# Shaping a nanobody against a Vibrio recombinase

The target is a recombinase family protein from Vibrio, possibly a single domain of it.

Target sequence: MQYGYLVLDNDDGMQRQALEEYGCDEVIEGDSVALAVQKLEPGDLLIVWRMDKLANDVPGVKQVIDDVIQAGANVLSLNERFNSTTADIELLDKIMDTISFNGSDYS

Starting binder, a 121-residue nanobody: QVQLVESGGGSVQAGGSLRLSCAASGYTDSILAMAWFRQAPGKGDERVAVILISFRLTNYADSVKGRFTISQDNAKNTVYLQMNSLKPEDTALYYCASVSEDEEGELIRNWGQGTQVTVSS

This is the structural model for those sequences.
């Protein structure tokens, strides 16, 4: 199943258009990304227009992606062309580790 | 290599606003993230704000959430820190950092010289 997730805010029309053009099987609107993640089964795909529709900040986005992977599914963000099946997750983790200068355990 | 130059620091009364700029030059296509840090006397460095360039994601220290906003100029390799509702405890040397990728794929940190912000009560 390909699930689109849409957050109700000022750009919900643009989100809907992007998800429709992609051709999601179902679009889940505005309740909570956690409820969308709960529907995911192995092999499913969660699709958003932009990365910032998953959460409000970097730690939040990373937690959502980790939860999706834990469910055996993957994340696609259309605007940034982010895909959790590629090295994009590893790059995100490396960036966050590198900018954590206080007591960074990079050794 | 990437070079970083901060500007916009100065003195302001509590409750005031300042906007800092960090201009990147050199091999800027390799920049993946930019951040603002601050160092106050007698304290360790604090990461104030981060922007992930390609992912359009931000992160803020709890002490500045709702008051500070990091942004970028997509036409130029410049990031800004808009600081509103400034408090005396925001007094610090503010400096920017970048994370870039070298030819071998290793992540490299670069630092600016910093710009002083002083907030009077």
């Amino acid at each position: 199943m390909q699930y689109g997730y849409l957050v109700l805010d000022n750009d919900d029309g643009m989100q809907r258009q992007a998800l429709e053009e992609y051709g999601c099987d179902e679009v889940i609107e505005g309740d909570s990304v956690a409820l969308a993640v709960q529907k995911l089964e192995p092999g499913d795909l969660l699709i958003v227009w932009r990365m910032d529709k998953l959460a409000n900040d970097v730690p939040g986005v990373k937690q959502v992606i980790d939860d999706v992977i834990q469910a055996g599914a993957n994340v696609l963000s259309l605007n940034e062309r982010f895909n959790s099946t590629t090295a994009d997750i590893e790059l995100l983790d490396k960036i966050m580790d590198t900018i954590s200068f206080n007591g960074s355990d990079y050794s | 290599q990437v070079q970083l130059v901060e500007s916009g620091g100065g003195s302001v009364q509590a409750g005031g606003s300042l906007r800092l700029s960090c201009a990147a030059s050199g091999y800027t296509d390799s920049i993946l993230a930019m951040a603002w840090f601050r160092q106050a006397p007698g304290k360790g460095d604090e990461r104030v704000a981060v922007i992930l360039i390609s992912f359009r994601l931000t992160n803020y220290a709890d002490s500045v959430k709702g008051r500070f906003t990091i942004s970028q100029d997509n036409a130029k390799n410049t990031v800004y820190l808009q600081m509103n509702s400034l408090k005396p405890e925001d007094t610090a040397l503010y400096y920017c950092a970048s994370v870039s990728e070298d030819e071998e794929g290793e992540l490299i940190r670069n630092w600016g010289q910093g710009t002083q912000v002083t907030v009077s009560s």

The site combines greasy helical residues, including the target's Val58, Ile95 and Ile99, with loops carrying Arg50, Glu80 and Phe101. Numbering runs sequentially along each chain and follows no antibody scheme.

Every structure and every effect on binding here comes from computer prediction, with nothing measured. Each mutant is built on the best design so far, called the working design, and compared with it.

## Mutant 1

Q: What happens when the binder's CDR2 takes two swaps, Leu52 to Lys and Leu57 to Asn?

A: Predicted binding is sharply reduced. In the starting design, Leu52 rests on the target's Val58 and Met96, and Leu57 on its Met51, Asp52, Val58 and Val61. The mutant has no reliable pose. Polar groups probably suit this mostly oily patch poorly, though the two swaps cannot be judged separately.

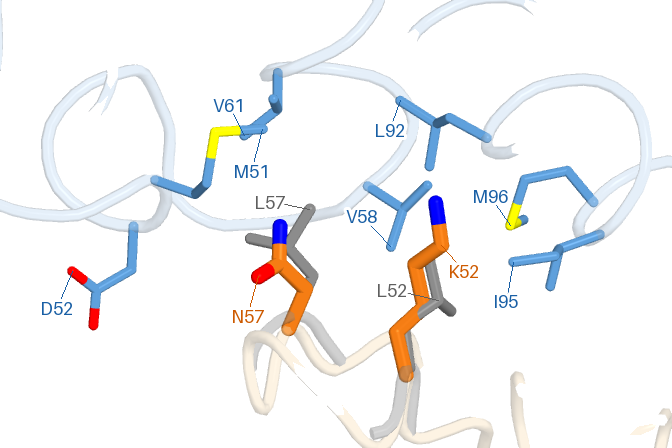
Leu52 to Lys and Leu57 to Asn, laid onto the earlier pose near target Met51, Val58 and Met96, with old side chains gray, new ones orange and target residues blue. Dashes in these pictures mark polar contacts in a single prediction; the text follows the consensus of the predictions, so the two can differ.

## Mutant 2

Q: How about binder Leu52 to Phe alone?

A: The swap is expected to hurt, and the mutant cannot be placed with confidence. Phenylalanine is hydrophobic too, but its rigid ring may not fit where leucine meets the target's Val58 and Met96.

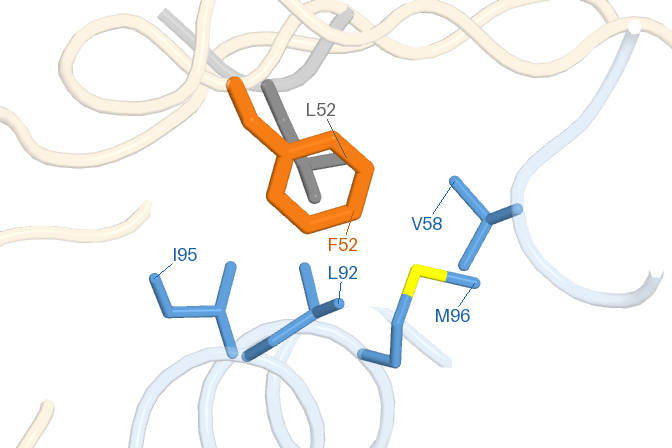
Leu52 to Phe beside target Val58 and Met96.

## Mutant 3

Q: What does Phe55 to Leu do in the binder's CDR2?

A: Predicted binding is essentially unchanged. The ring lies against the target's Phe82 and Leu92, whereas leucine leans on its Glu80. The binder's Trp111 also loses touch with target Phe101. The ring seems dispensable, but with no gain, the starting design remains the working design.

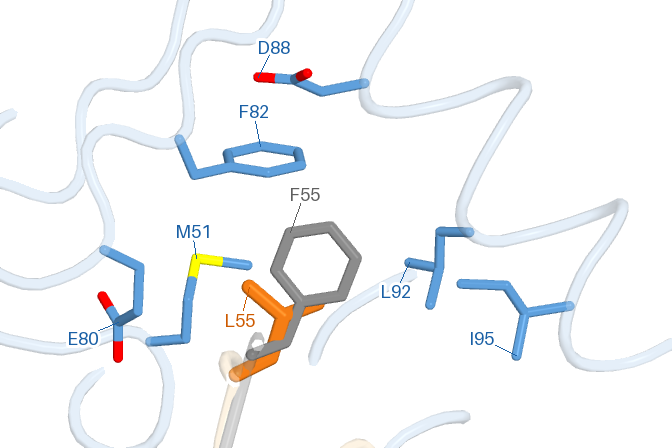
Phe55 to Leu among target Glu80, Phe82 and Leu92.

## Mutant 4

Q: Next door in CDR2, what comes of binder Arg56 to Leu?

A: Computed binding goes down. Arg56 sits near the target's Arg50, so the swap removes a likely repulsion between positive charges, yet no dependable pose results. Perhaps leucine is out of place by a polar loop that also holds the target's Asn79 and Glu80.

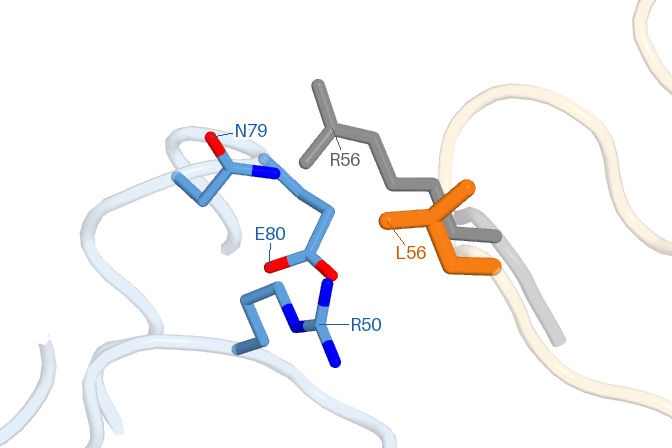
Arg56 to Leu near target Arg50, Asn79 and Glu80.

## Mutant 5

Q: How does the binder fare with Asn59 to Pro in CDR2 and Gly105 to Asp in CDR3?

A: It is expected to be a weaker binder, and its pose is uncertain. Asn59 sits against the target's Pro59, while Gly105 only grazes its Lys94. Proline restricts the backbone and replacing glycine removes flexibility, so either swap could disturb a loop.

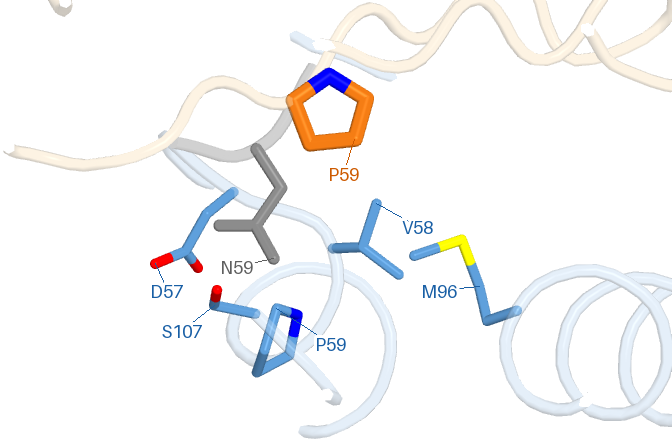
Asn59 to Pro near target Val58 and Pro59.

## Mutant 6

Q: What about binder Thr58 to Ser in CDR2, with Leu107 to Tyr in CDR3?

A: Predicted binding is weaker, with no trustworthy pose. Thr58 forms a backbone-to-backbone hydrogen bond with the target's Val58, and Leu107 covers its Lys94, Ile95 and Thr98. Serine might loosen the backbone, or tyrosine might crowd the helix. The pair does not tell us which.

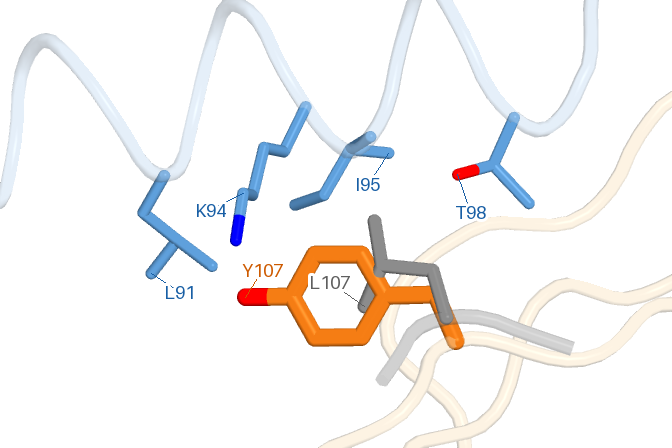
Leu107 to Tyr by target Lys94, Ile95 and Thr98.

## Mutant 7

Q: What follows from Leu57 to Arg in the binder's CDR2?

A: Predicted binding is reduced, and the mutant finds no convincing pose. Arginine could in principle pair with the target's Asp52, but leucine's other partners there are Met51, Val58 and Val61. A long, charged side chain probably serves them poorly.

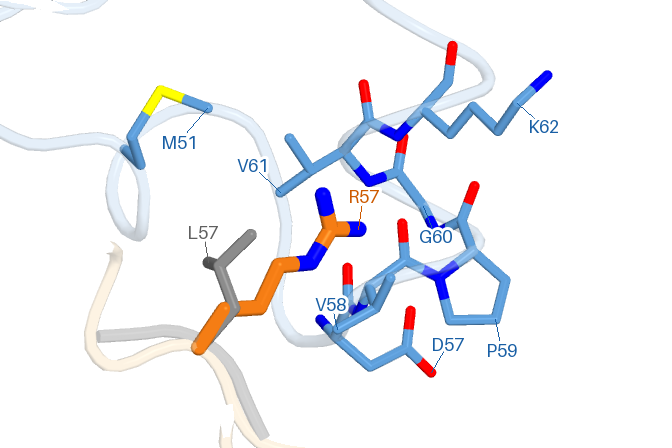
Leu57 to Arg, laid onto the earlier pose near target Met51, Val58 and Val61.

## Mutant 8

Q: What if binder Leu32 to His, in CDR1, accompanies Phe55 to Leu?

A: Predicted binding is improved, and both swaps enter the working design. His32 keeps leucine's contact with the target's Ile95, and Leu55 again moves from its Phe82 and Leu92 to Glu80. The binder's Arg56 gains a salt bridge to that glutamate, while its Leu107 leaves target Thr98. Since Phe55 to Leu was neutral alone, histidine probably matters, either by itself or together with Leu55.

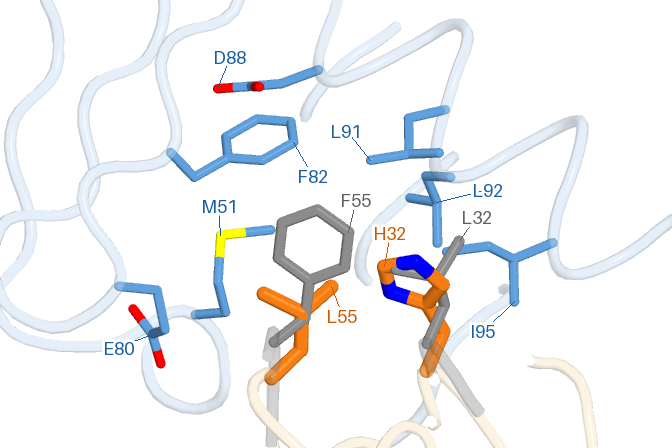
Leu32 to His and Phe55 to Leu, with target Glu80, Phe82, Leu92 and Ile95.

## Mutant 9

Q: How do binder Ser54 to Lys in CDR2 and Val99 to Thr in CDR3 work out?

A: Together they are expected to hurt. Lysine, like serine, only brushes the target's Glu80 and forms no salt bridge. Threonine adds a hydrogen bond to target Thr98 but gives up valine's contact with Ile99. Either swap may be responsible, and the new bond does not ensure a gain.

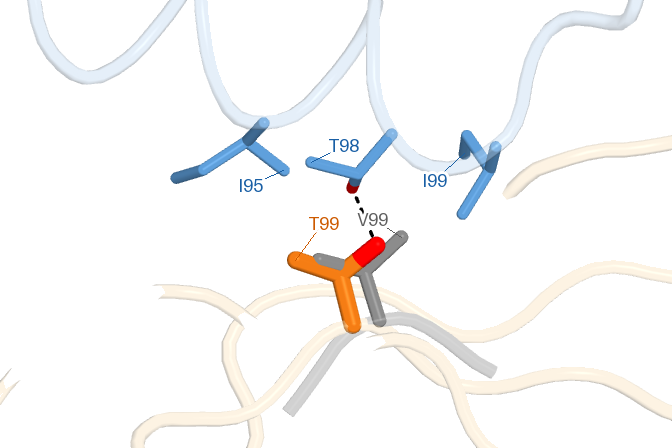
Val99 to Thr facing target Ile95, Thr98 and Ile99.

## Mutant 10

Q: What is the effect of binder Val50 to Ile in CDR2, plus Leu107 to Thr in CDR3?

A: Computed binding goes down steeply, leaving no credible pose. In the working design, Val50 touches the target's Ile99, and Leu107 spans its Leu91, Lys94 and Ile95. Isoleucine may overfill the first spot, or the shorter, more polar threonine may leave the second uncovered.

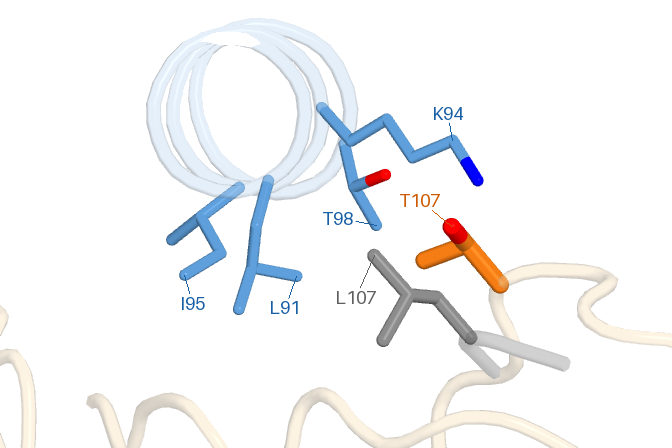
Leu107 to Thr beside target Leu91, Lys94 and Ile95.

## Mutant 11

Q: Back in CDR2, what does binder Asn59 to Thr do?

A: Computed binding goes up, and Thr59 joins the working design. The contact shifts from the target's Pro59 to its Val58. Threonine's methyl group plausibly suits that nonpolar neighbour, while its hydroxyl can still form hydrogen bonds.

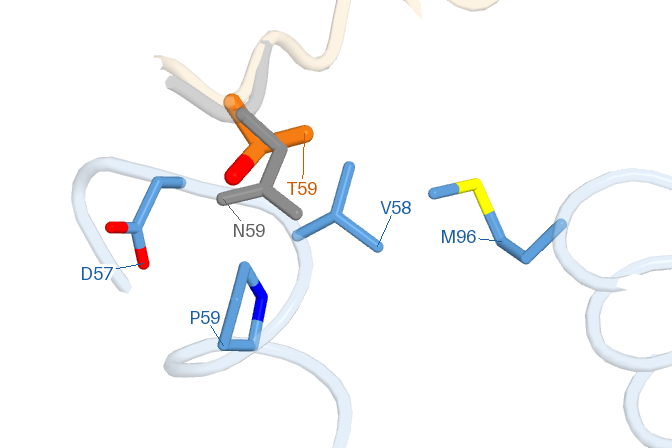
Asn59 to Thr next to target Val58 and Pro59.

## Mutant 12

Q: And binder Leu52 to Arg?

A: Predicted binding is much weaker, and no pose can be trusted. The swap puts a charge where leucine meets the target's Val58 and Met96. Neither can offset it, so burying it is likely to be costly.

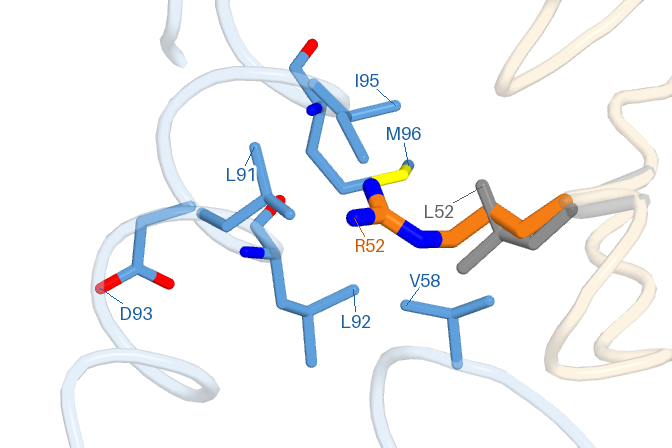
Leu52 to Arg, laid onto the earlier pose near target Val58, Met96 and Asp93.

## Mutant 13

Q: What happens with Val99 to Ala in the binder's CDR3?

A: This is expected to be a much stronger binder, and it becomes the working design. Valine touches the target's Ile95, Thr98 and Ile99, but alanine touches only Thr98, and binder Phe37 also loses target Ile99.

The gains lie elsewhere. The binder's framework Arg47 now lies against target Asp105 and forms a salt bridge with it, and its Thr59 hydrogen-bonds to the backbone of target Ser107. A smaller side chain may let the nanobody settle where it can engage the target's tail.

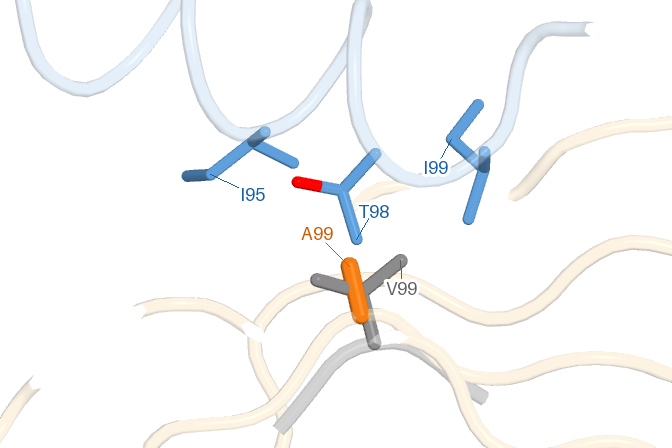
Val99 to Ala opposite target Ile95, Thr98 and Ile99.

## Mutant 14

Q: What comes of pairing binder Arg56 to Lys with Leu107 to Tyr?

A: Predicted binding is greatly reduced. Although near the target's Arg50, Arg56 makes a hydrogen bond to its Asn79 and a salt bridge to Glu80, and lysine hardly reaches either. Tyrosine keeps target Lys94 but trades Ile95 for Leu91 and Thr98.

A few contacts appear, including binder Val50 with target Met96, but the binder's Arg47 loses its bonds to target Asp105 and Ser107. The lost polar links may outweigh the new packing, though neither swap is tested alone.

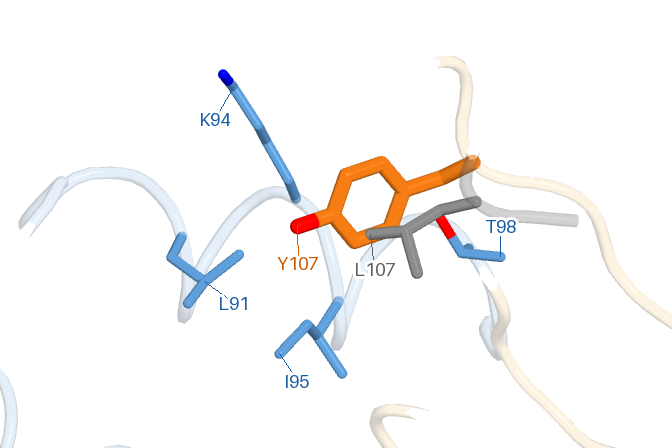
Leu107 to Tyr among target Leu91, Lys94, Ile95 and Thr98.

## Mutant 15

Q: How does Ala35 to Tyr play out in the binder's CDR1?

A: It is expected to hurt badly, and the pose becomes unreliable. Alanine's lone methyl already reaches the target's Ile99, so there is probably no room for an aromatic ring.

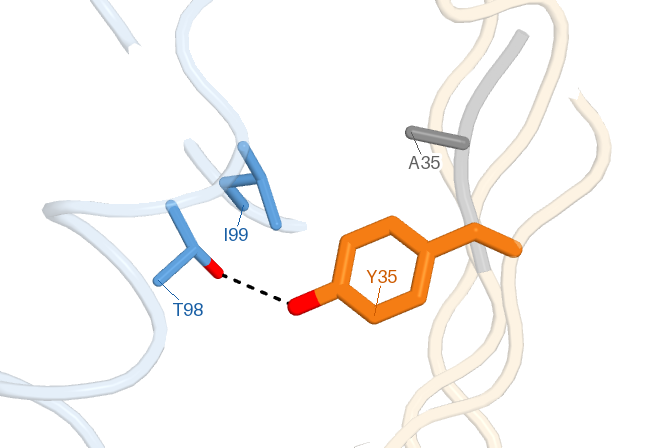
Ala35 to Tyr by target Thr98 and Ile99.

## Mutant 16

Q: What about binder Thr59 to Ala?

A: Computed binding goes down a long way. Threonine contacts the target's Val58, Pro59 and Ser107 and hydrogen-bonds to that serine's backbone, while alanine keeps only Val58. The salt bridges from binder Arg47 to target Asp105 and from binder Arg56 to target Glu80 also vanish. Threonine appears to help hold the wider arrangement together.

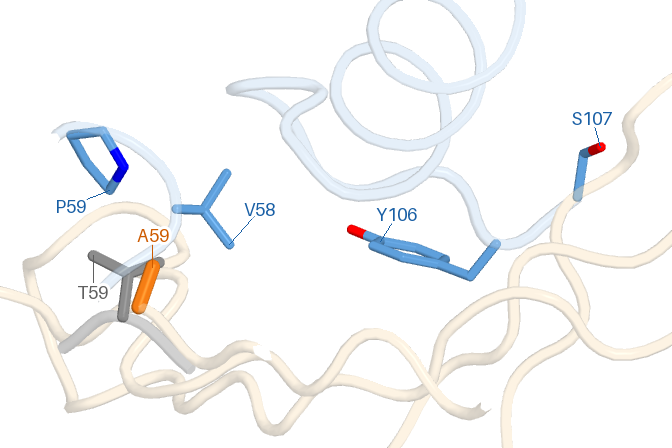
Thr59 to Ala near target Val58, Pro59 and Ser107.

## Mutant 17

Q: What does binder Leu52 to Val change?

A: The mutant is expected to be a far weaker binder. Valine touches the target's Leu92 in place of Val58. Neighbouring CDR2 residues pick up hydrophobic contacts, but binder Arg47 loses its hold on target Asp105. The shorter side chain may shift how the nanobody sits.

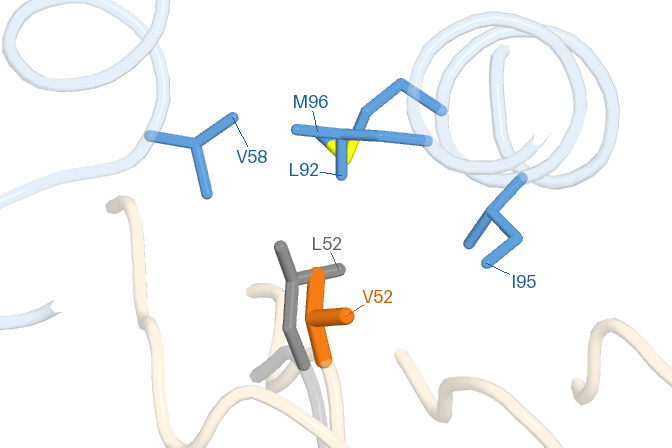
Leu52 to Val with target Val58 and Leu92.

## Mutant 18

Q: How does binder Leu52 to Asn compare?

A: Predicted binding is far weaker, with no believable pose. Asparagine resembles leucine in outline, but its polar amide is probably a poor partner for the target's Val58. Taken together, the swaps here suggest that both shape and hydrophobicity count.

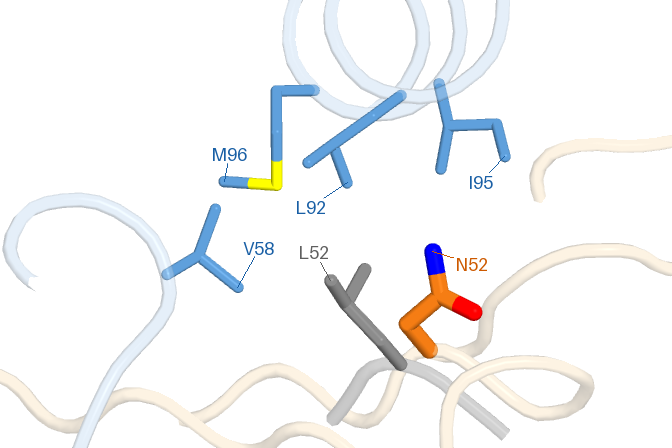
Leu52 to Asn near target Val58 and Met96.

## Mutant 19

Q: What results from Thr58 to Ala in the binder's CDR2?

A: Predicted binding is heavily reduced, and the pose is in doubt. Thr58 bonds to the target's Val58 through its backbone, which alanine could also do, so the contacts do not explain the drop. Threonine's branched side chain may steady the strand, which would also fit the earlier mutant carrying serine.

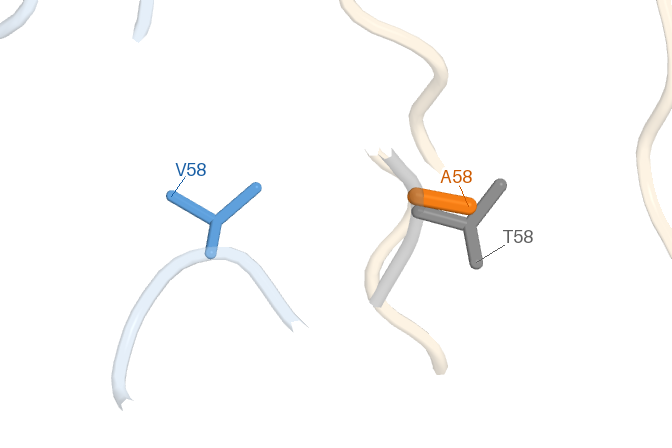
Thr58 to Ala alongside target Val58.

## The resulting design

The best design overall is mutant 13, which carries Leu32 to His, Phe55 to Leu, Asn59 to Thr and Val99 to Ala. Its modelled interface is confident, and its predicted binding is much stronger than the starting design's.

Final sequence: QVQLVESGGGSVQAGGSLRLSCAASGYTDSIHAMAWFRQAPGKGDERVAVILISLRLTTYADSVKGRFTISQDNAKNTVYLQMNSLKPEDTALYYCASASEDEEGELIRNWGQGTQVTVSS

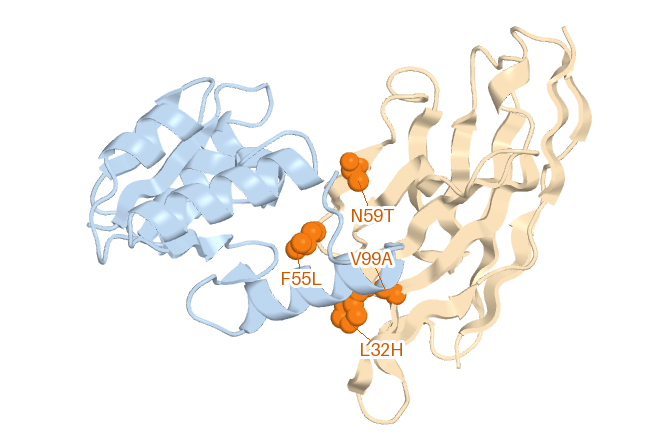
The whole final complex, with the target pale blue, the binder pale orange and the side chains that differ from the start as orange spheres.

## What this target wants from a binder

Around the target's Val58 and Val61, the predictions favor leucines at binder positions 52 and 57. They also favor threonines at 58 and 59, the first pairing backbones with target Val58 and the second reaching Pro59 and Ser107.

Facing the target's Thr98 and Ile99, small side chains are preferred, with alanine at binder positions 35 and 99. The binder's Val50 also meets target Ile99, its His32 and Leu107 cover Ile95, and its Phe37 meets Phe101, although none of these is tested alone. Position 55 accepts leucine or phenylalanine.

At the polar edges, the best model uses arginines, with binder Arg56 bonding to target Asn79 and Glu80, and binder Arg47, never swapped, to Asp105.

The predictions argue against charged or polar side chains at binder positions 52 and 57, a larger or smaller hydrophobe at 52, bulk at 35, and trimming either threonine to alanine. They also caution against accepting extra packing at the cost of the salt bridges.